Editing a nanobody against a PemK/MazF family toxin

The target is a type II toxin-antitoxin system PemK/MazF family toxin from Runella, possibly a single domain of it: MKVNQRDVVFVHFHLPNGQFKPHPAVVISTNDLYEAEGIYYAVMLSTKQHNPDFMVTLVPNDFNYPTDTTSYAKCQLIIQLNDYDIIKRFGSIKAESLKLIIDKINEVVFGQG

The starting binder is a nanobody, numbered sequentially along its chain like the target: QVQLQESGGGLVQAGGSLRLSCTTSGLKYPIIVSSWFRQAPGEEREFVGAIIWENGHTDYADSVKGRFTISRDNAKNTFYLQMNSLKTEDTAVYYCAAWALAGEYSLEAELYWGQGTQVTVSS

All structures here are computed rather than measured, and every verdict on binding is a prediction drawn from a modelled interface.

What happens when the binder's CDR3 takes W to F at position 99? The edit is predicted to be damaging. In the starting design, which is the first baseline, W99 rests against target K21 and P22. With F, the model cannot place the binder reliably, so the new contacts are unknown. The smaller ring may cover that surface less well.

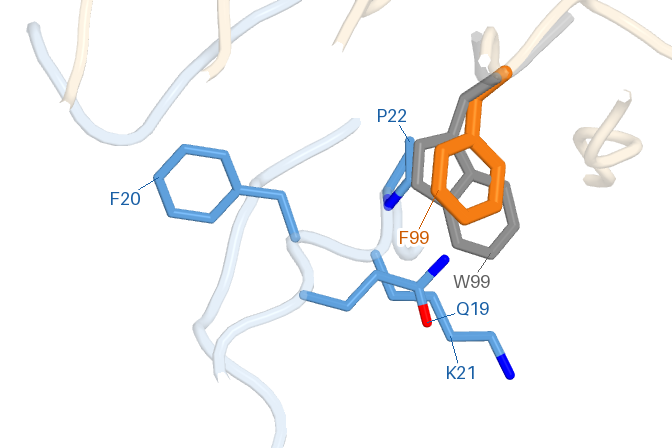
W to F at position 99 near target F20, K21 and P22, with the old side chain gray, the new one orange and target residues blue. Only one of the repeated predictions is pictured each time, with dashes for its possible hydrogen bonds; the text follows the consensus of the predictions, so the two can differ.

How does a design fare with H to I at position 57, W to M at 99 and Y to M at 105? The modelled interface deteriorates sharply. In the baseline, binder H57 meets target Y84, W99 meets target K21 and P22, and Y105 meets target Y65 and P66. All these rings give way to aliphatic chains, and no dependable pose emerges. The loss cannot be assigned to any one edit.

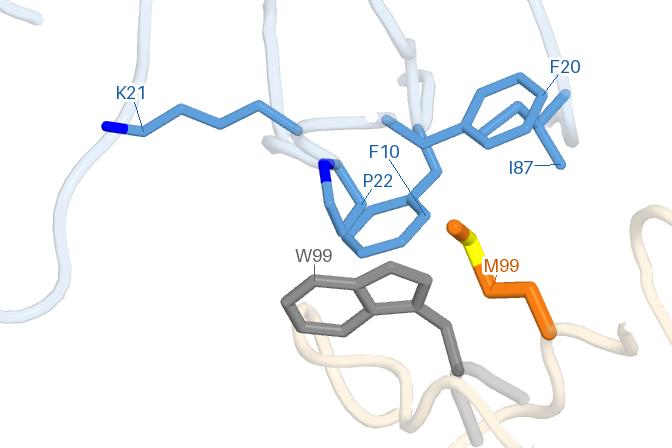
W to M at position 99, with target F20, K21 and P22.

What about V to S at position 33, N to D at 55 and L to Y at 107? This combination is predicted to diminish binding. Binder V33 had nonpolar contacts with target F20 and I87, N55 only grazed target M1 and I86, and L107 lay against target P24 and F90. The edits add polarity, charge and bulk at once, and the resulting pose is too uncertain to show which matters.

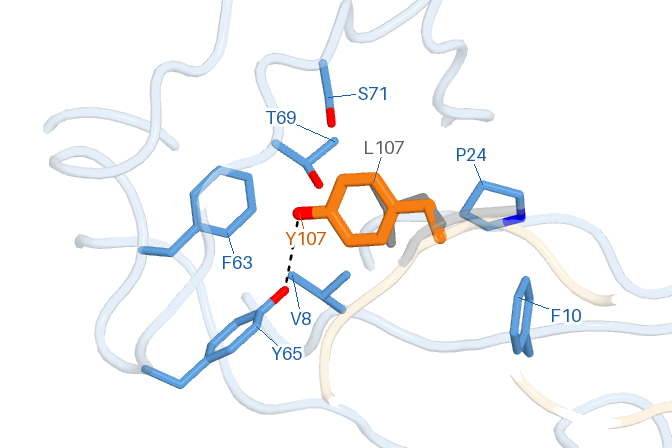
L to Y at position 107, with target P24, F63 and Y65.

Does S to A at position 106 make a difference? It is predicted to be tolerated, with essentially no change. Either residue in this CDR3 position only brushes target F10 and F90, so the serine hydroxyl seems to contribute little. The baseline keeps S106.

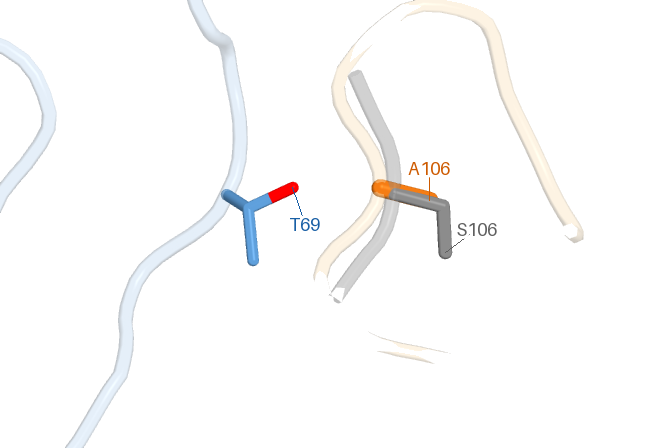
S to A at position 106, beside target T69.

What follows from I to Y at position 32, E to R at 54 and N to H at 55? Together they are predicted to be damaging. Binder I32 in CDR1 sat against target F10 and P22, while E54 in CDR2 touched target M1 and formed a salt bridge with target K88. N55 had little contact. Putting a positive charge near that lysine is a plausible cost, but the edits are not separated and the new pose is unreliable.

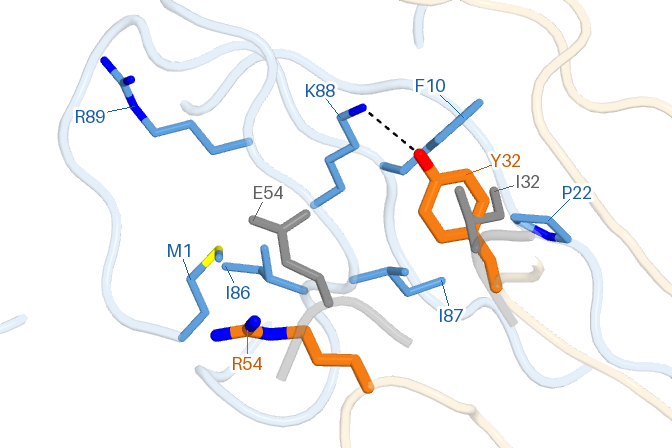
I to Y at position 32 and E to R at 54, with target F10, P22 and K88.

Suppose CDR3 takes L to I at position 101 and L to Y at 107? The modelled interface deteriorates. Binder L101 leaned on target F10 and F90, and L107 on target P24 and F90. Changing both leucines could upset the fit around F90, though the model settles on no pose firmly enough to check.

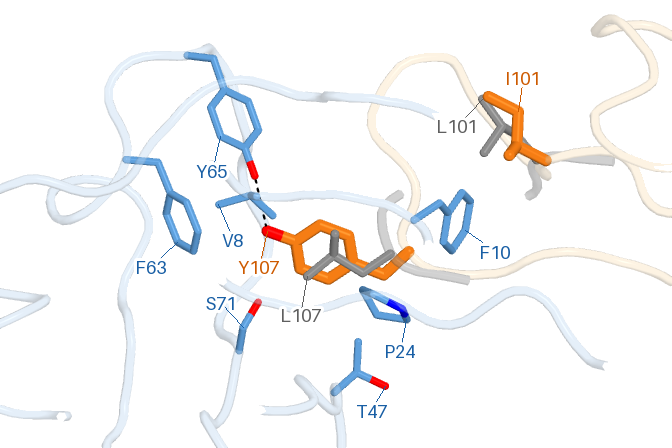
L to Y at position 107 and L to I at 101, with target F10, P24 and Y65.

How does E to R at position 108 turn out? Predicted binding stays about level. Binder E108 touches target T47 and hydrogen bonds to it, whereas the arginine merely skims target F10. Since both the bond and the negative charge can go, neither appears essential. The edit is not carried forward.

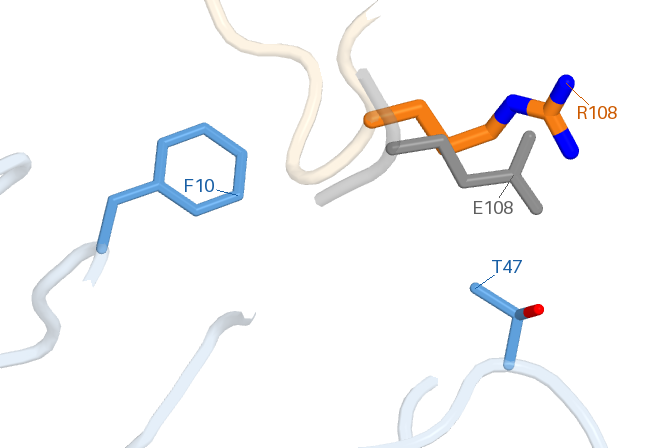
E to R at position 108, with target F10 and T47.

And V to A at position 33 with A to V at 109? The pair is predicted to be tolerated, with no real gain. Binder A33 keeps the contact with target F20 but loses target I87, while V109 firms up the alanine's faint contact with target F10. The changes may offset each other, or both may be minor. The baseline stays as it is.

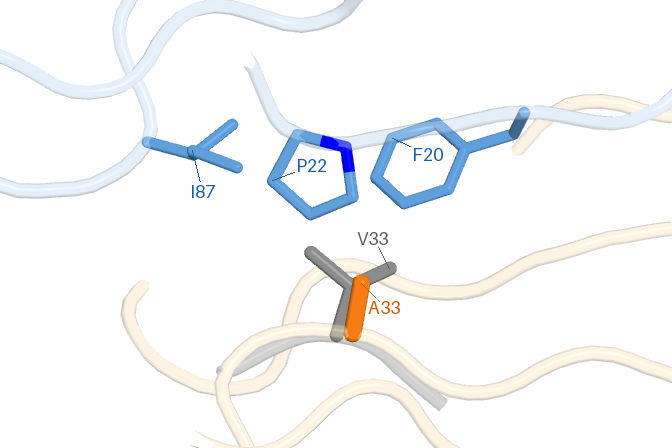
V to A at position 33, with target F20, P22 and I87.

What comes of I to M at position 52 and Y to R at 105? These edits are predicted to boost binding. In CDR2, the longer, flexible M52 keeps the contact with target I87 and also reaches target H12. In CDR3, R105 lies along target P66 and T67, where the tyrosine met Y65 and P66. Elsewhere, binder I32 gains target K88 and L107 gains target V8, while V33 loses its hold on target I87. Either edit could be responsible, and both enter the new baseline.

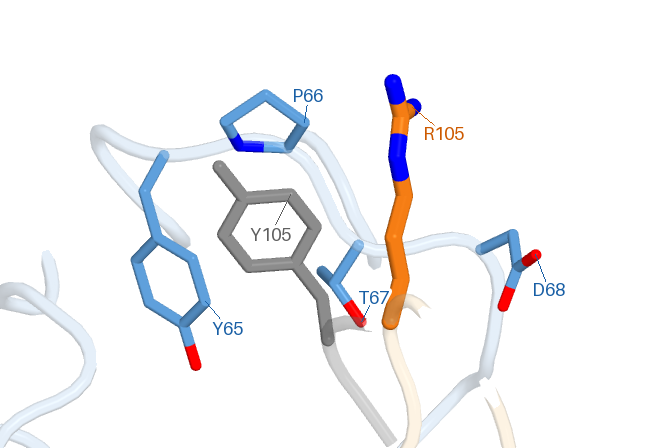
Y to R at position 105, with target Y65, P66 and T67.

What does L to Y at position 107 do by itself? It is predicted to diminish binding. The tyrosine retains the leucine's contacts with target V8, P24 and F90, adds target F63, Y65 and T69, and hydrogen bonds to Y65. Binder I32, meanwhile, loses target K88. The richer local contacts do not explain the result, although a rigid ring might fit here only at a cost elsewhere.

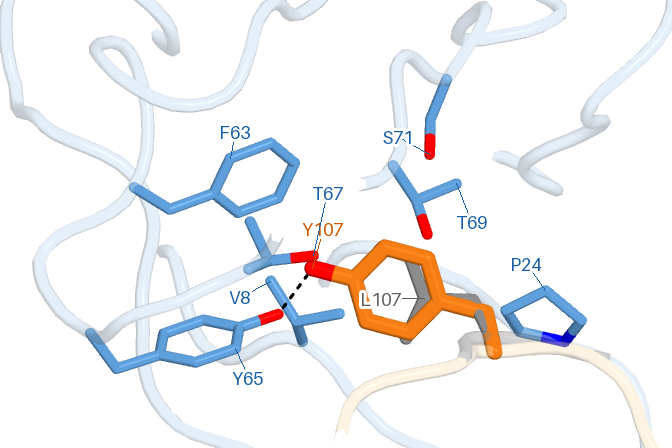
L to Y at position 107, with target V8, P24, F63 and Y65.

And L to R at position 107? The modelled interface improves. The arginine gives up target V8, keeps P24 and F90, and adds F63. It also hydrogen bonds to target Y65, T67, T69 and S71, including the backbone of T69. A flexible stem tipped with hydrogen bond donors seems to suit this mix of nonpolar surface and oxygen atoms better than leucine or tyrosine does. R107 joins the baseline.

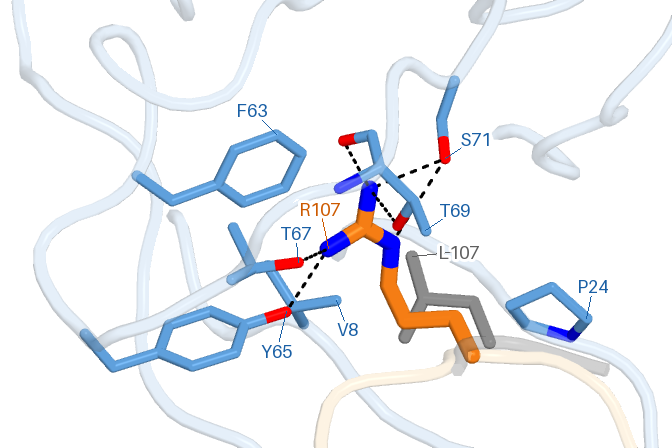
L to R at position 107, with target Y65, T67, T69 and S71.

What is the effect of V to I at position 33, S to A at 34 and D to P at 59? The set is predicted to be advantageous. Binder V33 was by now only skimming target P22 and I87, but the larger I33 nestles against both, as well as target F20 and K21. P59 meets target F20, where the aspartate had no lasting contact, and position 34 has none before or after. Binder framework residue F47 gains target G18, and binder A109 loses target P22. Fuller nonpolar cover around F20 is a likely explanation, though no edit is isolated. All three are carried forward.

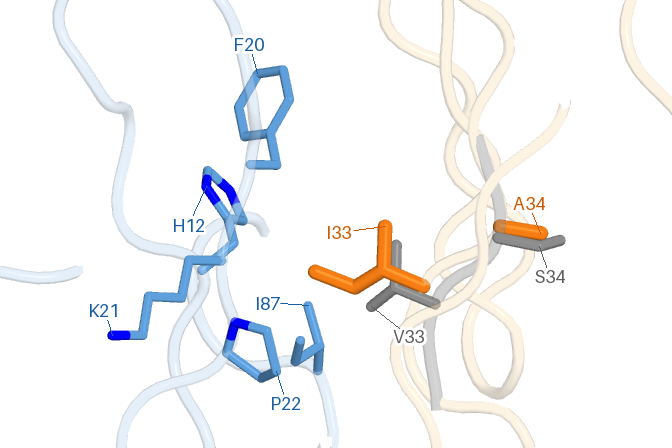
V to I at position 33 and S to A at 34, with target F20, K21, P22 and I87.

How does the binder respond to W to A at position 99? The edit is predicted to be severely damaging. In this baseline, W99 hydrogen bonds to the backbone of target F20 and lies against target K21 and P22. Alanine keeps only P22. Binder I32 also loses target P22, I33 loses target K21 and F47 loses target G18. New contacts from binder A50, A109 and W113 do not compensate. Tryptophan probably matters for both its broad ring and its NH donor, a combination that F, M and A all lack.

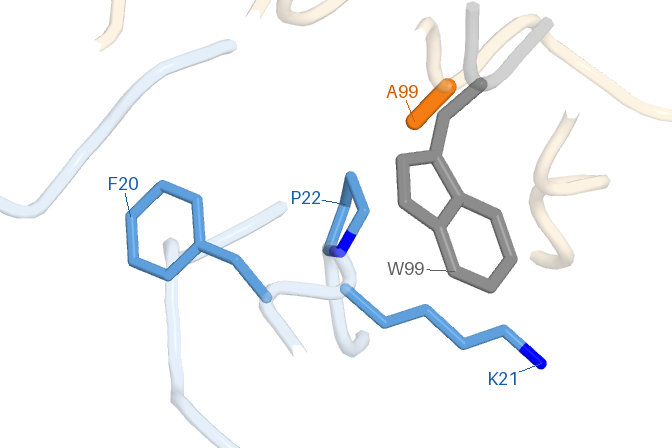
W to A at position 99, with target F20, K21 and P22.

Does I to V at position 32 matter? The modelled interface is about as good as before. The shorter valine still meets target F10, P22 and I87 and loses only target K88, which suggests that this last contact counts for little on its own. I32 remains in the baseline.

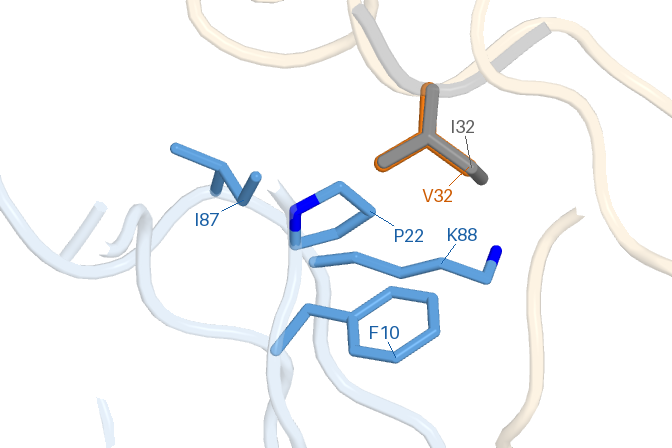
I to V at position 32, with target F10, P22, I87 and K88.

What about Y to F at position 29? Predicted binding is essentially unchanged. Neither ring at this CDR1 position holds a persistent contact with the target, so removing the hydroxyl has little to disturb. The baseline retains Y29.

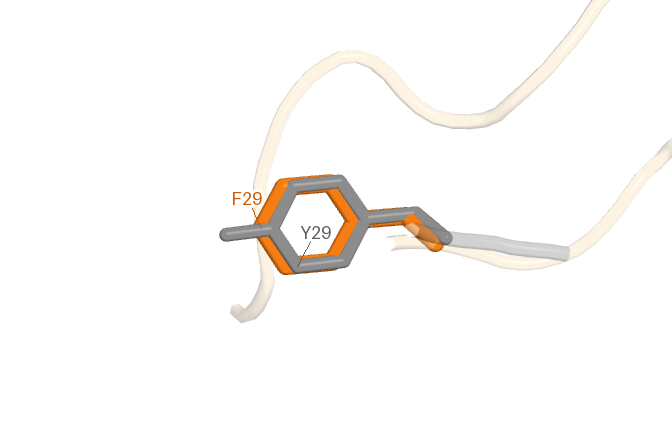
Y to F at position 29, with no target residue close enough to draw.

Where does N to S at position 55 lead? It is predicted to diminish binding greatly. Although marginal in the starting design, binder N55 now hydrogen bonds to the backbone of target I86. Serine makes no stable contact, and binder I32 loses target K88 too. Serine is probably too short to stand in for the amide, which may help anchor CDR2.

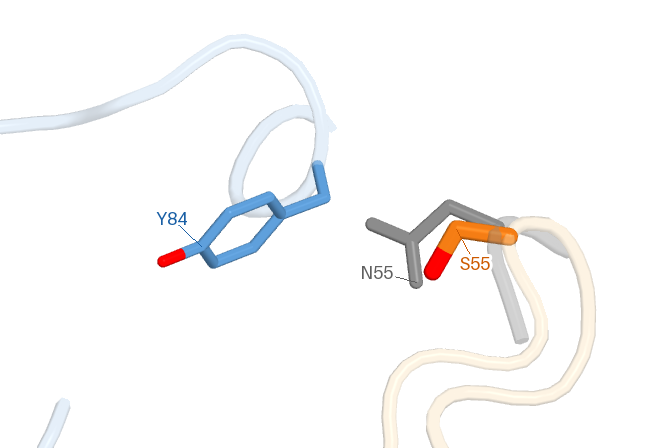
N to S at position 55 near target Y84, with the old binder laid onto the new pose.

What does L to I at position 101 do alone? The modelled interface deteriorates. Isoleucine keeps the leucine's contacts with target F10 and F90 and adds target K88, while binder R107 trades a contact with target P24 for one with T69. The contacts offer no clear cause, but branching nearer the backbone may fit the aromatic rings less well. L101 stays.

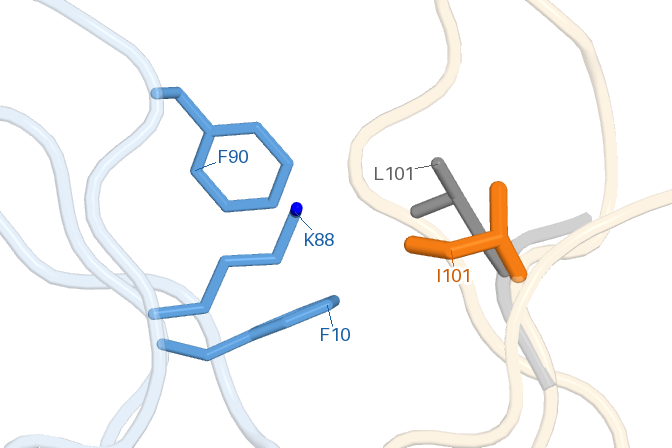
L to I at position 101, with target F10, K88 and F90.

Which design comes out best overall? It carries V to I at position 33, S to A at 34, I to M at 52, D to P at 59, Y to R at 105 and L to R at 107. Its interface is modelled with confidence, and it is predicted to bind far better than the starting design.

Its sequence is: QVQLQESGGGLVQAGGSLRLSCTTSGLKYPIIIASWFRQAPGEEREFVGAIMWENGHTPYADSVKGRFTISRDNAKNTFYLQMNSLKTEDTAVYYCAAWALAGERSREAELYWGQGTQVTVSS

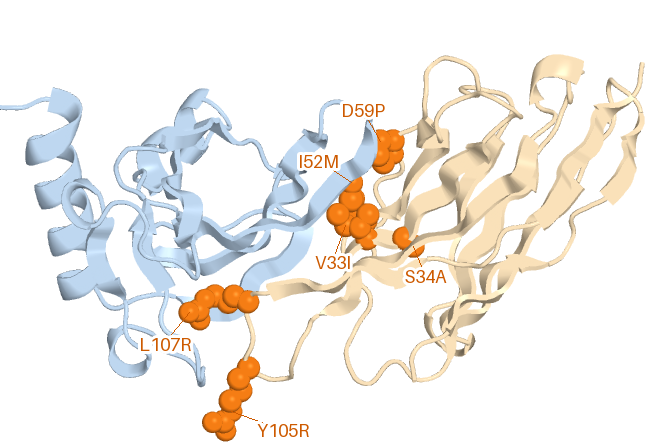
The whole final complex, with the target pale blue, the binder pale orange and the side chains that differ from the start as orange spheres.

So what does this target want from a binder? The predictions favor tryptophan at binder position 99, along target F20 to P22, and asparagine at 55, bonded to the backbone of target I86. They favor leucine at 101 against target F10 and F90, and arginine at 107 to reach the polar groups of target Y65, T67, T69 and S71. Nonpolar I33, M52 and P59 around target F20 and I87, and R105 beside target P66 and T67, are favored too, though only as members of combined edits. Binder E54 keeps its salt bridge with target K88, but its worth is not tested alone.

Position 32 accepts either isoleucine or valine, and the single edits at 29, 106 and 108 make little predicted difference. The predictions argue against smaller side chains at 99, serine at 55, isoleucine at 101 and tyrosine at 107. Those last two show that touching more of this target need not improve the modelled interface.